The target is the carboxylesterase BioH (biotin synthesis protein) from Gammaproteobacteria.

Target sequence: MNNIWWQTKGQGNVHLVLLHGWGLNAEVWRCIDEELSSHFTLHLVDLPGFGRSRGFGALSLADMAEAVLQQAPDKAIWLGWSLGGLVASQIALTHPERVQALVTVASSPLF

Starting antibody Fv, numbered sequentially along each chain: VH: EVQLVESGGGLIQPGGSLRLSCAASGFKIKFVDTSWVRQAPGKGLEWVSVIYLSGDTDYADSVKGRFTISRDNSKNTLYLQMSSLRAEDTAVYYCARDQQNFLAYWGQGTMVTVSS VL: DIQMTQSPFTLSASVGDRVTITCRASQSIGNNLNWYQQKPGKAPKLLIYAASVRASGVPSRFSGSESGTDFTLTISSLQPEDFATYYCQQSYTASTTFGQGTKVEIK

Co-folded model of the target and the binder:
């Protein structure tokens, strides 16, 4: 499969995109995705080159951010853990009109 | 602003060849999947082909071996090379941007008529 | 290929009516079902993706739901601009397929 893997859940008016850290995939959010999808339209993604998003060579941070952004909802809250935080920050700097808010997390949501 | 503009449609005889173009603006085709979808006059929508952001391709069975999807990332342009055209290929051809497995943005289409 | 059986083929309705269009997949597709609106001479426009999520700018009178392999598009109060043809699309496989369409006509 050569596409970026996404899963969308929930029907909230506000969109929330979750970006995982290096070497991981969107499954890190499983413990909280049901609660979040009750309030938001939640978008889970495996970053290009990780998890189910296969068929990529090494991408720069900027290319990874552009690939994710161009497949994402028009406007969203972006939440990123570690590498995902860098991707979300890159998007916020280059395309601020697409970002309702930016949340960066240093710790894993799984404990 | 996202735009897709198809061109290259026209009248062609059966067995002929035609190349459609789709000029994209407001996004980079390098970073998305892009597709061709066609609609015969008075009929429903039929997927034709996709080129994935990785560069891999897929085709509907009805066009395999006759149609080739491609893109030029430096020109931000998607192509559909059609050959061995048949009357049943007569349709409006749309290009579309795939976003999370749905076709979020569509061009206005270009008409291809295959007739003797 | 996954067949998408859409019904009805044609529906006559008045402004203000509640309109329901159904689409059945020939196998399980999860929530990988999208709805499009098409007006004569125009390209299709995405309304609903992931079975129930409204695309940007789509009015709240449009909603989607699923039950097993049955999917429903509902227009809660039909407006003059909603007279159009509606298509469902499965996006579960690379060989994506559309329903035959439902034309919603003014009564």

All structures and effects described here are computational predictions, and none has been confirmed by experiment.

## Step 1: heavy K30R and light N32L/R54L

Heavy Lys30 in CDR-H1 grazes target Asp63, while light Asn32 and Arg54 make no lasting contact. Predicted affinity falls sharply, and the variant cannot be placed reliably on the target. The sparse original contacts do not explain this, and the starting design remains the running best.

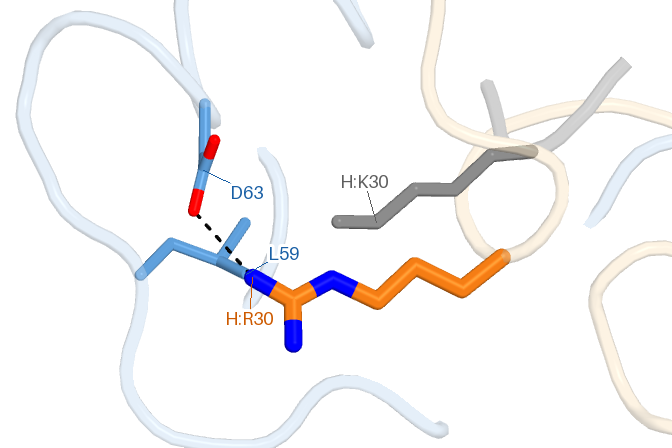
Heavy K30R near target Leu59 and Asp63, with the old side chain gray, the new one orange and target residues blue. Throughout, dashed lines are the polar contacts of just the one model drawn; the text follows the consensus of the predictions, so the two can differ.

## Step 2: heavy F27E/Y105L and light Y49N

Heavy Phe27 brushes target Gln70, and heavy Tyr105 hydrogen-bonds to target Asp74. Light framework Tyr49 lies against the target's strand residues Thr8 and His43. The variant is predicted to bind far worse and is dropped. No dependable pose emerges, perhaps because removing these aromatic rings costs both interface contacts and support for the antibody's loops.

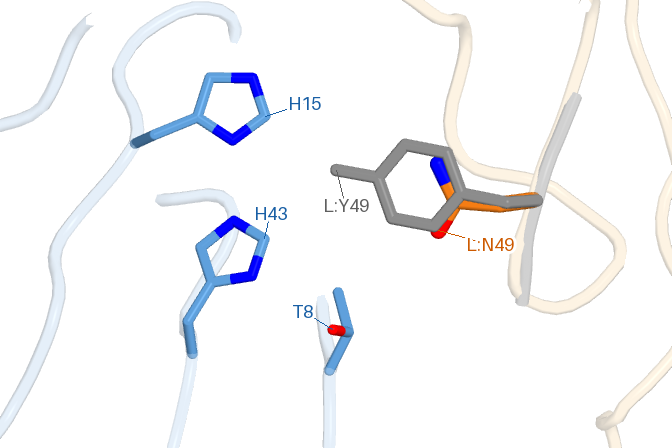
Light Y49N laid onto the earlier design's pose, with target Thr8, His15 and His43.

## Step 3: heavy D98N

Heavy Asp98 in CDR-H3 only skims target Gln71. Replacing it with its neutral amide is predicted to stabilize the complex greatly, and the variant becomes the running best.

Asn98 itself has no persistent target contact. Heavy Arg97, however, gains a hydrogen bond to the target's Gln70 side chain, and heavy Gln100 settles against target Gln71, bonding to it through its own backbone. Hydrogen bonds from heavy Asp33 to target Asn3 and from Gln100 to target Thr8 and His43 are lost. The benefit is probably indirect: removing the charge may let CDR-H3 sit better against the target helix.

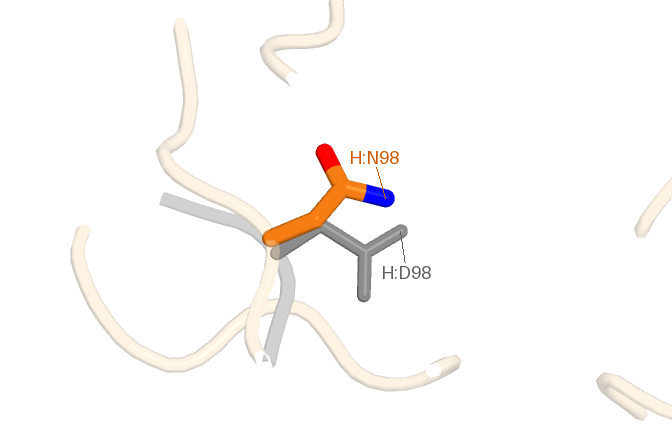
Heavy D98N, with no target residue close enough to be drawn.

## Step 4: heavy F31N

Heavy Phe31 in CDR-H1 rests on the target helix at Asp63, Glu66 and Ala67. With asparagine there, predicted affinity falls, so phenylalanine stays. Asn31 contacts target Glu66 and Gln70, and light Ser52 loses its hydrogen bond to target Gln11. A small amide probably cannot cover the helix's exposed carbon atoms as a broad ring does.

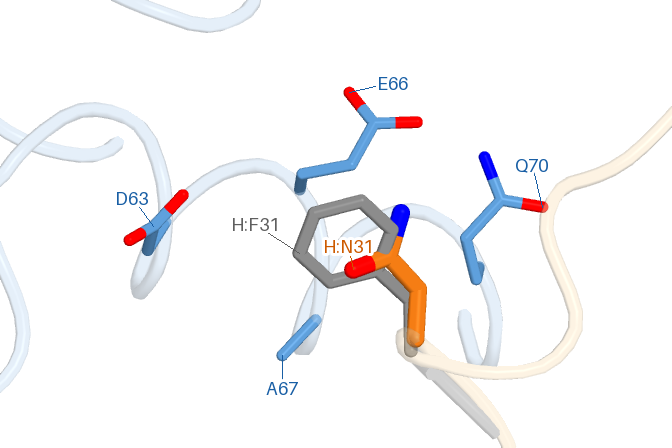
Heavy F31N with target Asp63, Glu66, Ala67 and Gln70.

## Step 5: heavy F31D/V32S and light S52H

Heavy Phe31 and Val32 lie along the target helix, the valine against Gln70, and light Ser52 hydrogen-bonds to target Gln11. These mutations are predicted to destabilize the complex severely and are not kept.

The pose shifts, leaving Asp31 in faint contact with target Arg54 and both Ser32 and His52 disengaged. Heavy Gln100 also loses its backbone bond to target Gln71. Lost nonpolar surface and repulsion between Asp31 and the target's Asp63 and Glu66 are plausible causes.

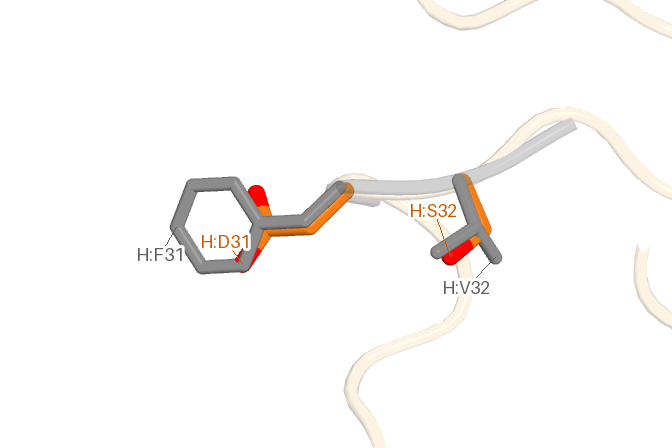
Heavy F31D/V32S, with the old binder laid onto the new pose and no target residue close enough to be drawn.

## Step 6: light R54L

Light Arg54 in CDR-L2 has no lasting contact with the target. Predicted affinity is essentially unchanged, and the running best keeps arginine. Leu54 does not engage the target either, so this mutation alone is unlikely to explain step 1.

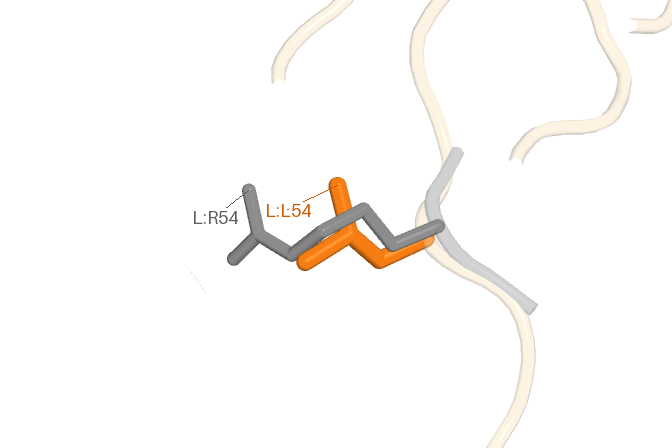
Light R54L, with no target residue near enough to be drawn.

## Step 7: heavy F31H/R97Y/Q99Y

Heavy Phe31 covers the target helix, and heavy Arg97 hydrogen-bonds to the backbone and side chain of target Gln70. Heavy Gln99 leans on target Gln71 and bonds to the Ala72 backbone. Far worse binding is predicted, and the variant, which has no reliable pose, is discarded. Rigid tyrosines may be unable to reach the polar groups that flexible side chains find at the helix end, though F31H could also contribute.

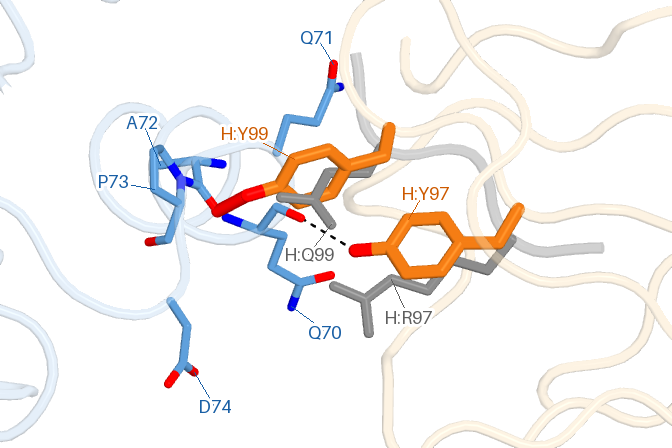
Heavy R97Y/Q99Y with target Gln70, Gln71, Ala72, Pro73 and Asp74.

## Step 8: heavy F31I/L53Y and light Y49E

Heavy Phe31 sits on the target helix, heavy Leu53 in CDR-H2 meets target Ile4 and Phe56, and light Tyr49 touches target His43. Predicted affinity drops steeply, so the running best stands. The complex cannot be modelled with confidence. Tyr53 may crowd a hydrophobic patch that suits leucine, while the other mutations remove flat rings, but their effects cannot be separated.

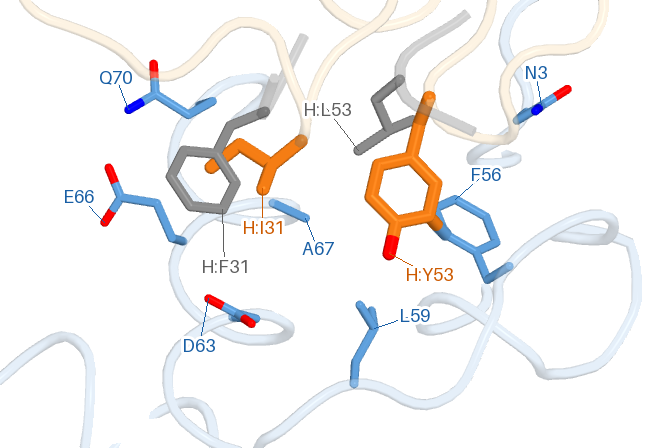
Heavy F31I/L53Y with target Asn3, Phe56, Leu59, Asp63, Glu66, Ala67 and Gln70.

## Step 9: heavy S54G

Heavy Ser54 in CDR-H2 is in marginal contact with target Gly55. The glycine variant is predicted to bind about equally well and is not adopted. Gly54 forms a backbone hydrogen bond to target Asn2, which may offset whatever the small serine side chain supplied.

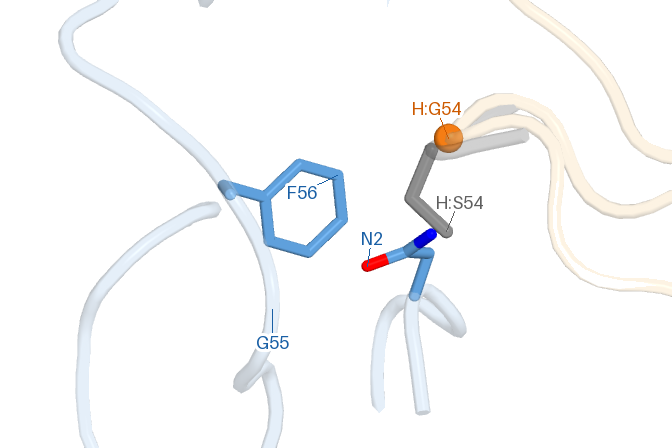
Heavy S54G with target Asn2, Gly55 and Phe56.

## Step 10: light S56G

Light Ser56 in CDR-L2 hydrogen-bonds to Asp74 in a target loop. The mutation leaves predicted affinity about level, and serine is retained. Gly56 makes no lasting contact, suggesting that the bond is worth little, as is common where water competes for both partners.

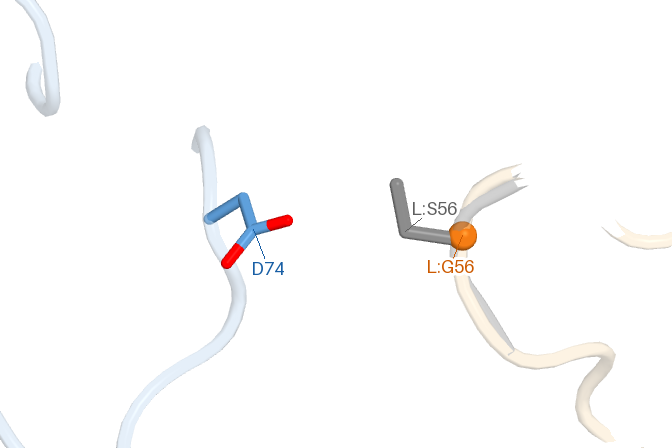
Light S56G beside target Asp74.

## Step 11: light S56L

The same serine, bonded to target Asp74, now becomes leucine. No appreciable change in binding is predicted, and the running best stays. Leu56 rests against Asp74, and heavy Gln100 regains its hydrogen bonds to target Thr8 and His43. Position 56 appears tolerant of both size and polarity.

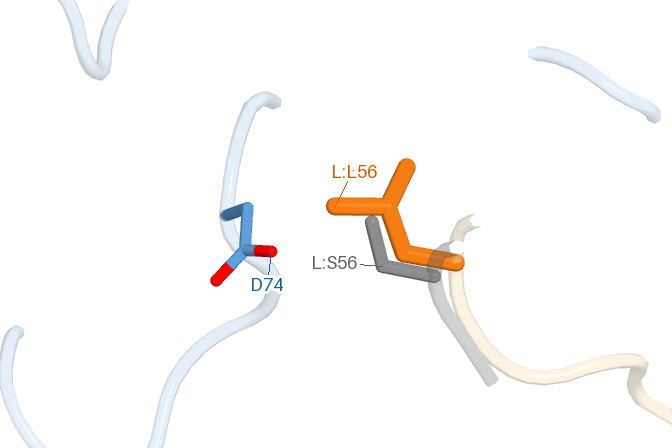
Light S56L beside target Asp74.

## Step 12: heavy V32T/R97H and light Y49L

Heavy Val32 and Arg97 both engage target Gln70, by nonpolar contact and hydrogen bonding respectively, and light Tyr49 lies against target His43. The combination is predicted to destabilize the complex and is set aside.

Thr32 and His97 merely graze Gln70, as Leu49 does target Thr8. Heavy Gln100 trades its backbone bond to target Gln71 for bonds to Thr8 and His43, heavy Leu53 reaches target Ala67, and light Ser56 releases target Asp74. Histidine's shorter reach and the lost ring are likely contributors.

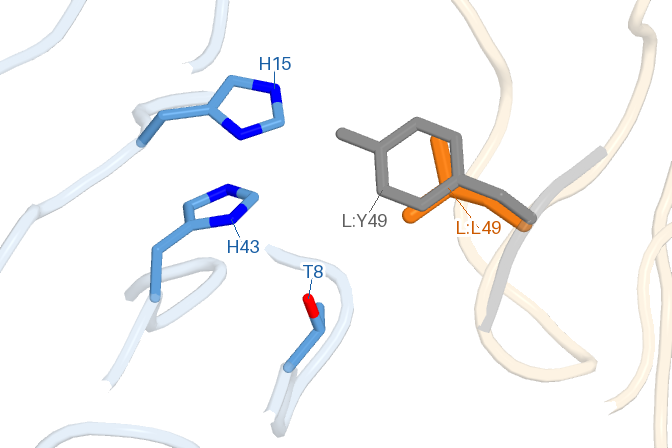
Light Y49L with target Thr8, His15 and His43.

## Step 13: heavy Q99K/N101Y and light S52T

In CDR-H3, heavy Gln99 contacts target Gln71 and the Ala72 backbone, while heavy Asn101 has no persistent partner. Light Ser52 hydrogen-bonds to target Gln11. Predicted affinity rises, making this the running best.

Lys99 preserves the glutamine's contacts and adds a salt bridge to target Asp74, although it approaches the like charge of target Arg98. Tyr101 lies against target Asn2 and Trp6 and hydrogen-bonds to the Trp6 backbone. Thr52 touches Gln11 without the hydrogen bond, and heavy Gln100 again bonds to target Thr8 and His43. The charge pairing and added aromatic surface plausibly help, but neither is tested alone.

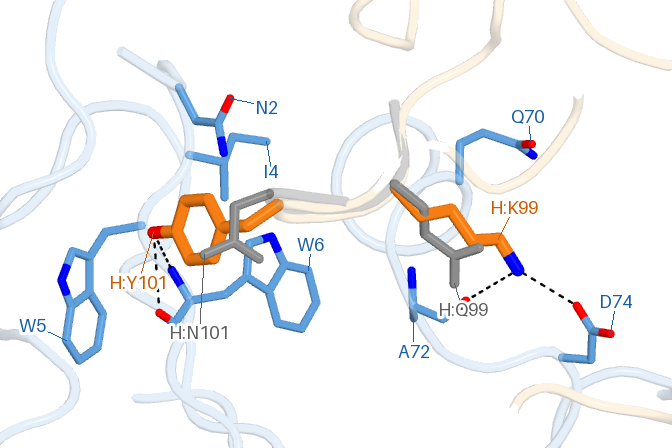
Heavy Q99K/N101Y with target Asn2, Ile4, Trp5, Trp6, Gln70, Ala72 and Asp74.

## Step 14: light Y49A/V53D/A94G

Light Tyr49 and Val53 cover the target's strand residues His43 and Thr41, and light Ala94 in CDR-L3 touches target Met1. This variant is predicted to bind much worse and is not carried forward.

Ala49 and Gly94 lose contact, and Asp53 only brushes the strands. Heavy Leu53 gains target Ala67, but hydrogen bonds disappear from heavy Tyr52 to the target's Met1 backbone, heavy Gln100 to Thr8, and light Ser56 to Asp74. The strand face probably favors nonpolar cover over a gap and an unpaired charge.

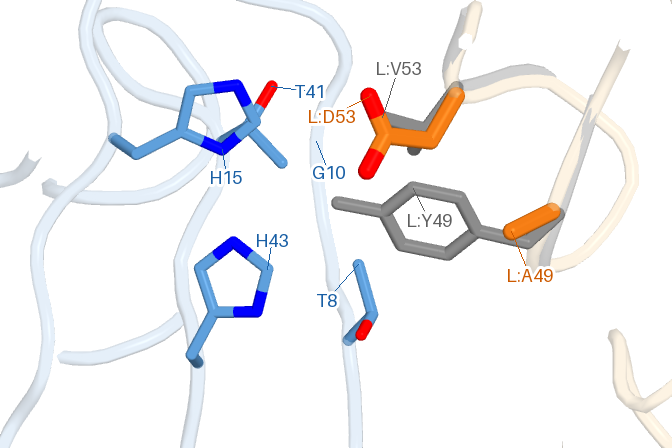
Light Y49A/V53D with target Thr8, Gly10, His15, Thr41 and His43.

## Step 15: heavy D33N/Y52M and light N32L

Heavy Asp33 skims target Asn2 and Gln71. Heavy Tyr52 lies along target Met1, Asn2 and Asn3, hydrogen-bonding to the Met1 backbone, and light Asn32 has no stable contact. The mutations are predicted to stabilize the complex, and all are carried forward.

Asn33 hydrogen-bonds to the Met1 backbone and to Asn2, Met52 keeps the tyrosine's packing, and Leu32 stays disengaged. Heavy Leu53, Ser54 and Leu103 gain contacts with target Ala67, Phe56 and Met1 respectively, while heavy Phe31 leaves Ala67. An amide, which donates hydrogen bonds as well as accepting them, and a flexible methionine may together fit the target's N-terminus better.

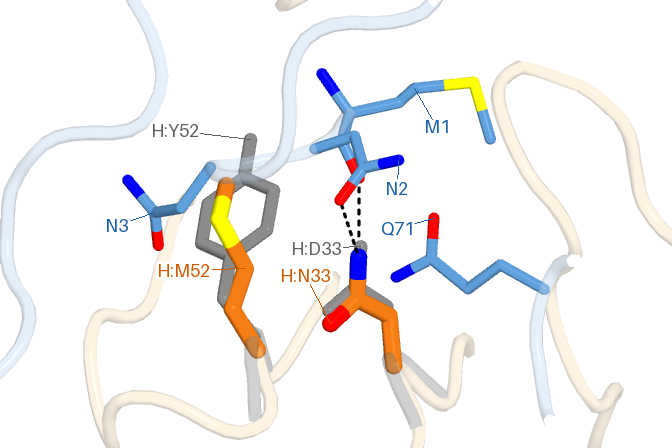
Heavy D33N/Y52M with target Met1, Asn2, Asn3 and Gln71.

## Step 16: heavy Y101R and light A94I/T96V

Heavy Tyr101 engages target Asn2 and Trp6. In CDR-L3, light Ala94 grazes target Met1 and light Thr96 rests against it. Predicted affinity falls, and the running best is retained.

Arg101 leaves Asn2 and Trp6 for Met1, which Ile94 also contacts, while Val96 disengages. Heavy Asn33 and Met52 lose their hold on Met1. Heavy Phe31 gains target Ala67 and Gln70, and heavy Leu53 exchanges Ala67 for Asn3. Losing the ring against Trp6 and disturbing the fit around Met1 may both matter.

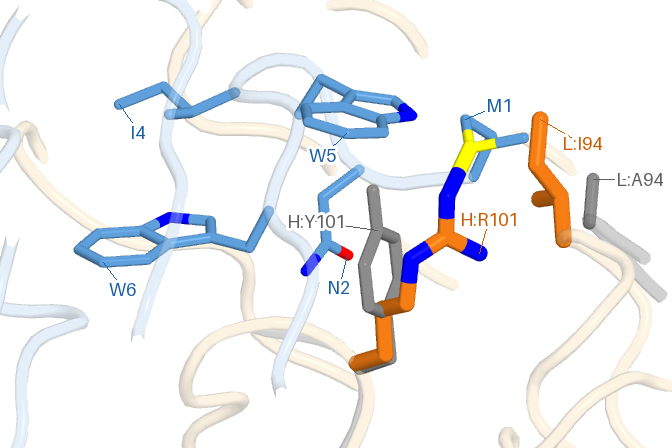
Heavy Y101R and light A94I with target Met1, Asn2, Ile4, Trp5 and Trp6.

## The best design

The best design comes from step 15 and carries heavy D33N/Y52M/D98N/Q99K/N101Y and light N32L/S52T. It is predicted to bind far better than the starting antibody, with a confidently modelled interface.

Final sequence: VH: EVQLVESGGGLIQPGGSLRLSCAASGFKIKFVNTSWVRQAPGKGLEWVSVIMLSGDTDYADSVKGRFTISRDNSKNTLYLQMSSLRAEDTAVYYCARNKQYFLAYWGQGTMVTVSS VL: DIQMTQSPFTLSASVGDRVTITCRASQSIGNLLNWYQQKPGKAPKLLIYAATVRASGVPSRFSGSESGTDFTLTISSLQPEDFATYYCQQSYTASTTFGQGTKVEIK

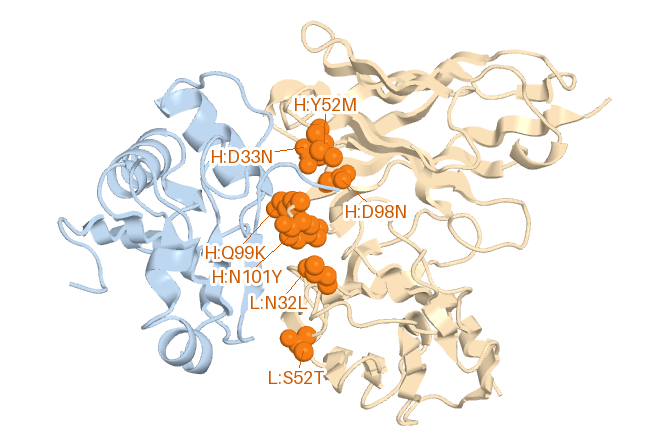
The whole final complex, with the target pale blue, the binder pale orange and side chains that differ from the start as orange spheres.

## What the target wants from a binder

Along the target helix from Asp63 to Gln71, the predictions favor an aromatic ring at heavy 31, valine at heavy 32 and a long hydrogen-bond donor, arginine, at heavy 97. Heavy 98 favors neutral asparagine over aspartate, the only gain traced to a single mutation. Lysine at heavy 99 pairs with target Asp74, and heavy Gln100 bridges target Gln71 and the strands.

At the target's N-terminal segment, the favored set is an amide at heavy 33, flexible methionine at heavy 52, leucine at heavy 53 against Ile4 and Phe56, and tyrosine at heavy 101 against Trp6. On the strands, it is light Tyr49 over His43 and light Val53 over Thr41. These preferences rest on combined mutations and are less certain individually. Heavy 54 and light 54 and 56 tolerate the substitutions tried, without predicted benefit.

The predictions argue against replacing heavy Phe31, heavy Arg97 or light Tyr49, since every variant that does so fares worse. They also disfavor the combinations that put acidic side chains against the acidic helix or the strand face.